The surface this nanobody covered was largely helical, a patch of hydrophobic side chains edged by polar and charged ones. It belonged to our target, an antibiotic biosynthesis monooxygenase from Vibrionales.

Here is the target: MDNSIFVTAELKIKDGIDREQAIKEIEQFCLDMQSEDGCLQATASYDSEDLQRVILWERYQNEAAIQAHFVMPHTQAFIEHGFADLVQAFKTQCQSQSQSQSQSQSQSQSQSAHKEGTAA

And here is the starting binder: QVQLQESGGGLVQPGGSLRLSCAASGFISSDDWDSWVRQAPGEGREWVSTIKLRDGSTYYADSVEGRFTIARDNVKNTLYLLMDSLKSDDTAVYYCARIRFIPGRGFVLYWGQGTQVTVSS

In silico complex, binder last:
């Protein structure tokens, strides 16, 4: 229950991609993710100032659910379409007050210059 | 460039055992995850197992936990799936996949060509 894993991903819609079409694809991807066993949340939000920026808000029961997500046909299709790059992603968990000293959030802190369209 | 080639599939009776191998070429990163995925005829892909290269952590789908063991030989750059107590439901094409985390870019997937496992009574 408190072991759920949050994944927050920043995407950048590639230059030259029609934004309205990209939003349709991203919304469908979120619906497909919501159908996965072990996916508790999949929601996209769209930056009102940087029209290429999208944030994916994902939550999974456990690490196994994340592993299953990466091999789903809809995840593969989303990656292969390549209409957005993954800018950064963070993997985090809630901590209880009694355990806050012994647990840490899992995060990917590194960034690169390469652009890649994936859901975390 | 990662290239993956599975082998070791075949015909086996229920209750039998089989070892699959996946030979990989190309660069190895400690941030990589190696996975087995299977697909039965007319079905979608089903994740089977993953091993993380950094710390050797292993994960299994409920349907195979306790029966299958994922292992990796880092010197040979070879992934294994040891399958025991095979059931007819395990019949599928088995693919290996490498999932590479690239900081700032995310996950990139590489797939093999697959090897057939048939469990037939």

Nothing was measured: every structure and binding outcome was computed. The nanobody is numbered sequentially, without an antibody scheme, and all mutations were made on the binder.

In round one, when F101S and R105D were applied, predicted binding went down. Neither original CDR3 residue had a steady target contact, and the variant could not be placed reliably, so contacts left the loss unexplained. The starting design stayed.

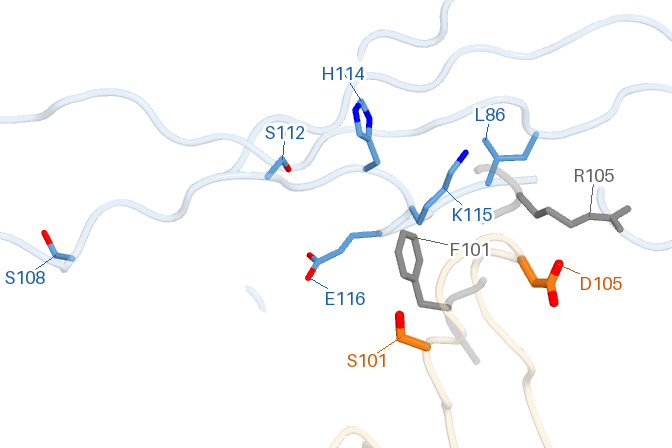
F101S and R105D near target L86, K115 and E116, with old side chains gray, new ones orange and target residues blue. Only one of the repeated predictions is pictured each time, with dashes for its possible hydrogen bonds; only those that persist from model to model count as bonds in the text.

Round two brought Y59G, V108I and L109V, and computed binding deteriorated. Binder Y59, in CDR2, had rested against target E63. In CDR3, L109 had met target F70, while V108 had no regular partner. Shrinking two contacting side chains may have cost packing, but the new pose was uncertain. All three mutations were dropped.

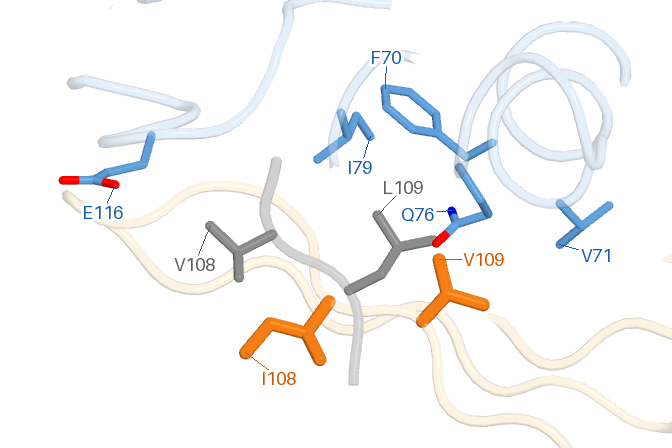
V108I and L109V near target F70, V71 and Q76.

Round three put R105G and F107W on the binder, and predicted binding was about flat. In a shifted pose, the larger CDR3 ring reached beyond target F70 to T75, I79, G117 and T118, while the glycine grazed target L86. Broader contact brought no clear benefit, and neither mutation was kept.

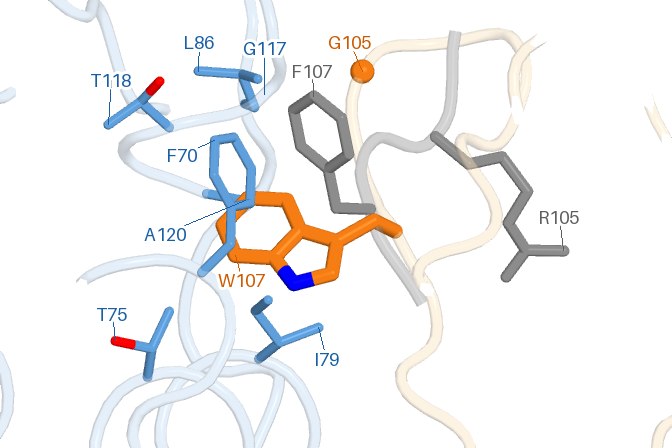
R105G and F107W near target F70, I79 and L86, with the old binder laid onto the new pose.

With G106Y, in round four, the binder was predicted to hold the target more tightly. This CDR3 glycine had made no lasting contact, whereas tyrosine lay against target I79. The pose moved, and binder R45, F101 and F107 picked up target P73, F70 and I79, respectively. The ring probably helped by covering hydrophobic surface. This became the best design so far.

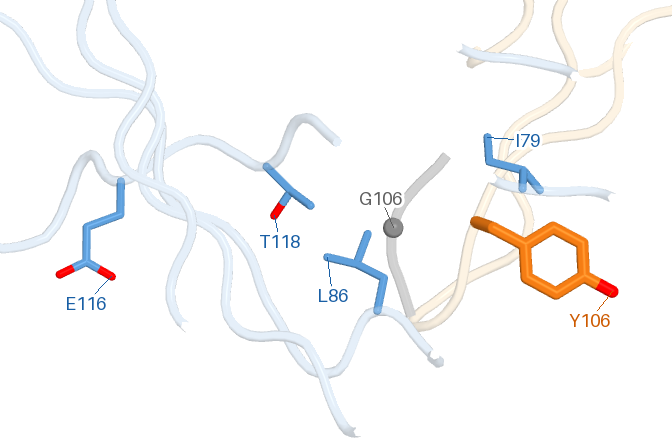
G106Y near target I79 and L86.

In round five, predicted affinity for the Y59T and V108F variant went up, and both were kept. Threonine retained target Q67 but gave up the tyrosine's contacts with E63 and A64, and binder position 108 still had no steady partner. Meanwhile, binder Y106 gained the hydrophobic target residues L11 and F78, perhaps offsetting binder R54's approach to the similarly charged target K115. Neither mutation could be credited alone.

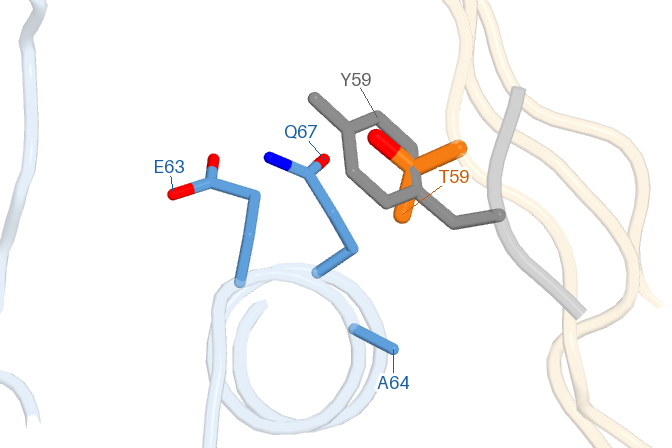
Y59T near target E63, A64 and Q67.

Relative to the best design so far, round six's G104A made a far poorer binder in the prediction, and was discarded. The CDR3 glycine had only brushed target D85, L86 and V87, and alanine brushed L86. Yet the pose shifted: binder I99 left target F70, and binder R45 and R105 lost hydrogen bonds to the target backbone. The loop may need glycine's flexibility here.

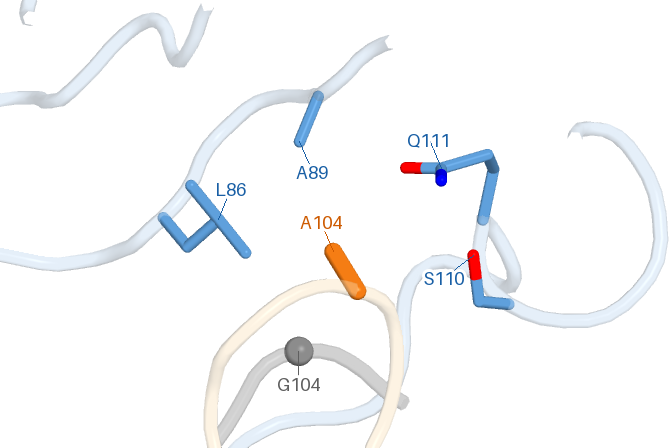
G104A near target L86 and A89, with the old binder laid onto the new pose.

When W33K and S35W were applied in round seven, predicted binding fell sharply. In CDR1, W33 had covered target Q67 and F70, and S35 had just reached target V71. Lost aromatic packing or new crowding could be responsible, though no trustworthy pose emerged. Neither was retained.

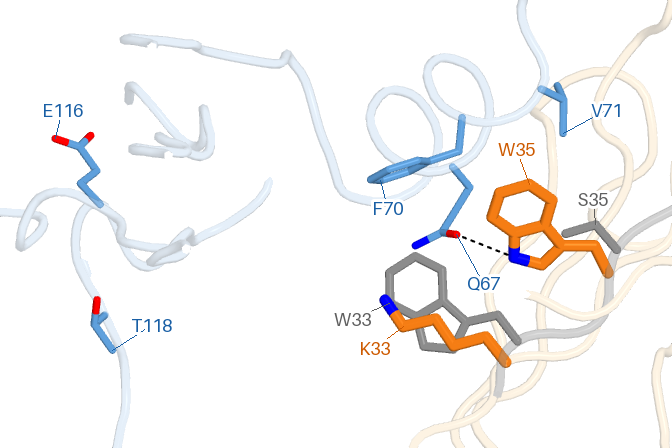
W33K and S35W near target Q67, F70 and V71.

Round eight introduced I28T, W33Q and T59Y, and computed binding improved. Glutamine traded tryptophan's packing for a hydrogen bond to target Q67, a natural pairing of amides. The restored tyrosine met target E63, while CDR1 position 28 remained without steady contact. Binder F101 gained target E116, and binder Y106 bonded to the backbone of target A84, although binder R105 and W111 lost hydrogen bonds. All three went forward, their separate effects unknown.

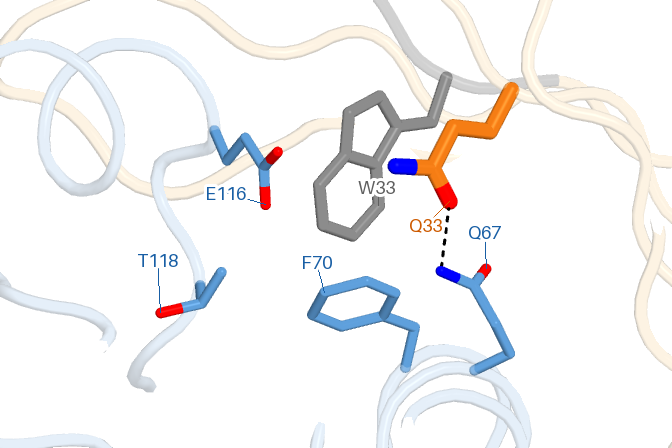
W33Q near target Q67 and F70.

Round nine placed D31N on the binder, leaving predicted binding about level. The CDR1 aspartate had only skimmed target K115, and asparagine had no stable contact, so that charge seemed to matter little. The aspartate stayed.

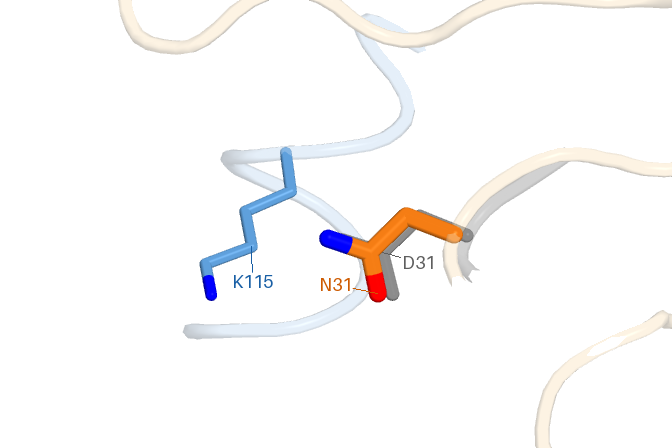
D31N near target K115.

With R105S and Y106A, in round ten, the binder was expected to hold less tightly. Either residue at binder position 105 merely grazed target L86. The tyrosine, however, had spanned target L11, I79, A84, D85, L86 and A120, and alanine kept only I79. Losing that coverage and the backbone hydrogen bond was the likelier cause. Both were dropped.

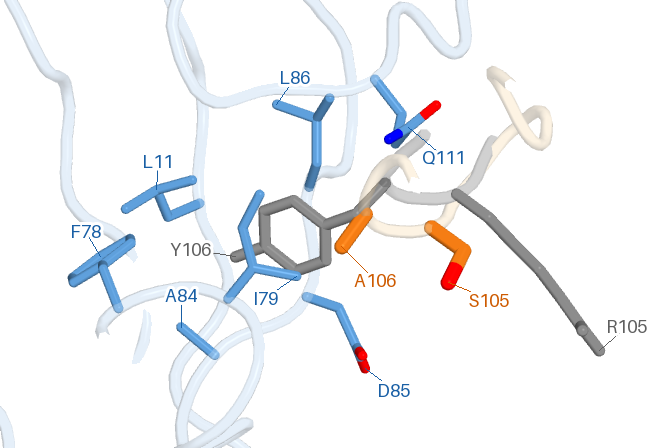
R105S and Y106A near target L11, I79, A84 and L86.

In round eleven, predicted affinity for the Q33V and P103R variant went down, and it was set aside. Valine's side chain could not replace the hydrogen bond to target Q67, which may explain the loss. CDR3 position 103 had no steady contact either way, but removing proline could also have loosened the loop.

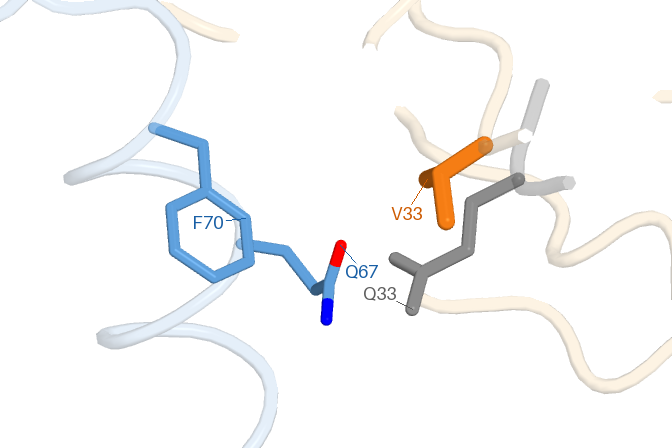
Q33V near target Q67 and F70.

Against the best design so far, round twelve's K52R, F101K and F107L gave a much poorer predicted binder. The pose shifted, and CDR2 position 52 lost its salt bridge to target E63 while staying near the positive target K91. Binder position 101 let go of target F70, E116 and G117, and the leucine retained only target F70. Any of these losses could have mattered, and nothing was kept.

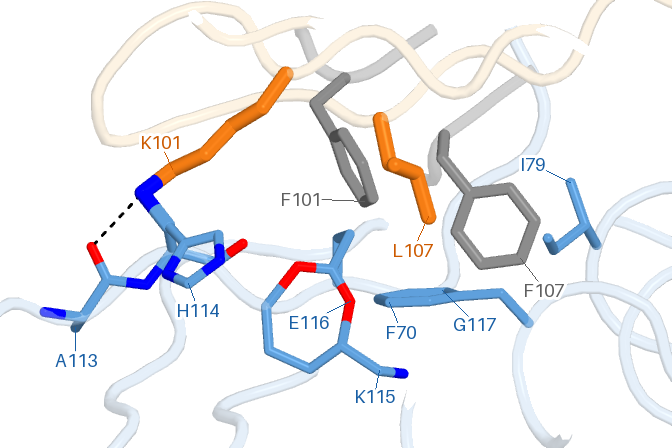
F101K and F107L near target F70, I79 and E116.

When F107I was applied alone in round thirteen, predicted binding dropped steeply. Phenylalanine had bridged target F70, T75 and I79, whereas isoleucine met I79 and L86. Neighbouring binder Y106 also lost target I79 and its bond to A84. Hydrophobicity without a flat ring was apparently insufficient, and phenylalanine stayed.

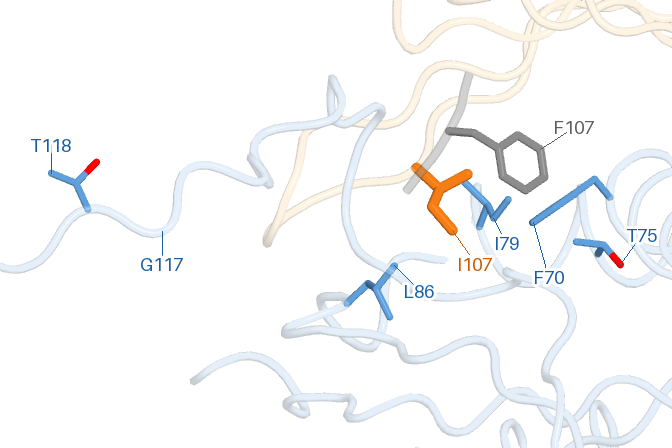
F107I near target F70, T75, I79 and L86.

Round fourteen brought D31Y and T50H, and computed binding deteriorated greatly. The tyrosine found no steady partner. Histidine, in CDR2, met target Q67 as threonine had, but the pose moved: binder W47 lost target A68 and V71, and binder K52 lost its salt bridge. The bulkier histidine may have wedged the surfaces apart, though it was not tested alone. Both were discarded.

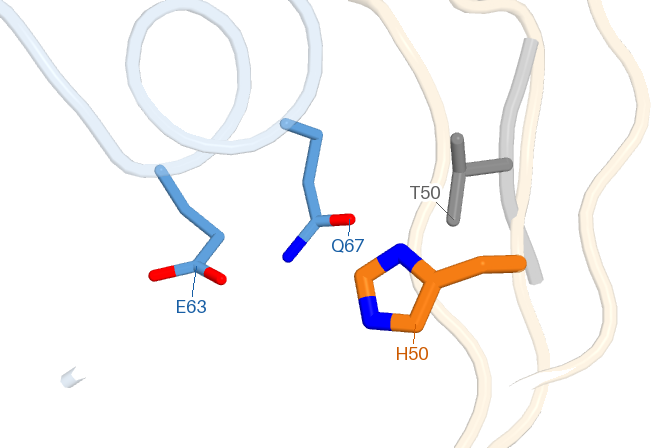
T50H near target E63 and Q67.

Round fifteen put F101Q and L109W on the binder, and predicted binding was down. Glutamine gave up the ring's contacts with target F70, E116 and G117. Tryptophan kept target Q76, exchanged V71 for I79 and hydrogen-bonded to the F70 backbone, while binder F107 lost target T75. The gains seemingly fell short of the losses, and neither mutation stayed.

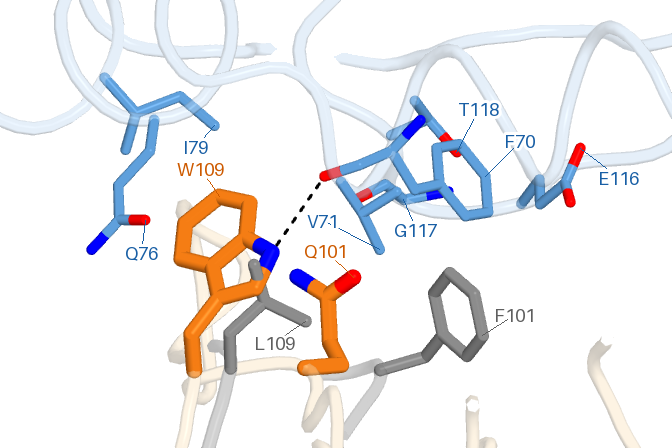
F101Q and L109W near target F70, V71, Q76 and E116.

With I99N, in round sixteen, the modelled binder held far less tightly. The CDR3 isoleucine had pressed against target F70, whereas asparagine scarcely reached F70 and V71. A polar amide probably suited this greasy spot poorly, despite new contacts for binder Y106 and F107. Isoleucine was retained.

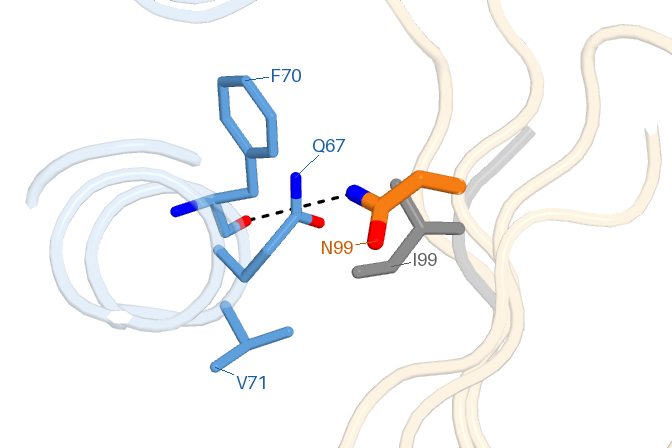
I99N near target F70 and V71.

In round seventeen, predicted affinity for the D31N, I99N and Y106G variant fell heavily, and it was rejected. Binder N31 again lacked a partner, and N99 did pack against target F70 this time, but glycine reduced the tyrosine's broad footprint to a brush with target L86. The earlier single mutations pointed to positions 99 and 106 as the likely causes.

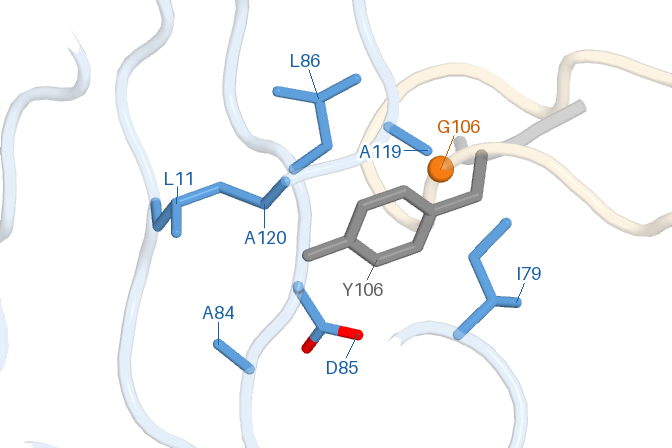
Y106G near target L11, I79, A84 and L86.

Relative to the best design so far, round eighteen's R54Y and G104W made a poorer predicted binder, and were dropped. The CDR2 tyrosine removed a positive charge near target K115, and tryptophan settled against target V87. Both looked helpful, so contacts did not explain the result; losing the flexible glycine may again have hurt.

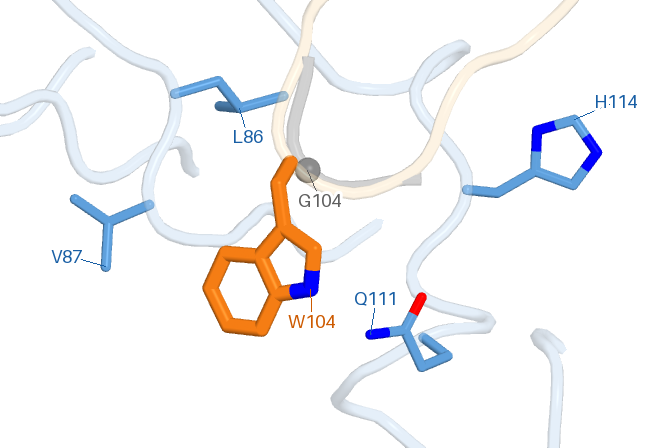
G104W near target L86 and V87.

The overall best was therefore the round eight design, carrying I28T, W33Q, G106Y and V108F, with position 59 back to tyrosine. It was predicted to bind far better than the start, with a confidently modelled interface.

Here is its sequence: QVQLQESGGGLVQPGGSLRLSCAASGFTSSDDQDSWVRQAPGEGREWVSTIKLRDGSTYYADSVEGRFTIARDNVKNTLYLLMDSLKSDDTAVYYCARIRFIPGRYFFLYWGQGTQVTVSS

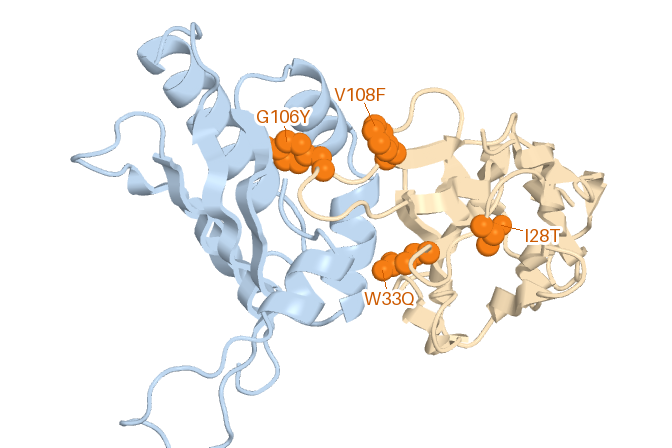
The whole final complex, with the target pale blue, the binder pale orange and side chains that differ from the start as orange spheres.

So what did this target want? The predictions favored a hydrophobic CDR3 over target F70, V71 and I79: aliphatic I99 and L109, aromatic rings at 101 and 107, and a tyrosine at 106 reaching target L11, L86 and the A84 backbone. Binder framework residues V37, R45 and W47, never varied, completed the cover around target V71. At the polar edge, the favored design paired binder Q33 and a compact T50 with target Q67, and binder K52 and Y59 with target E63, though that evidence came from combined mutations. The predictions argued against making binder position 99 polar, removing the rings at 106 or 107, or replacing glycine 104, however little it touched the target.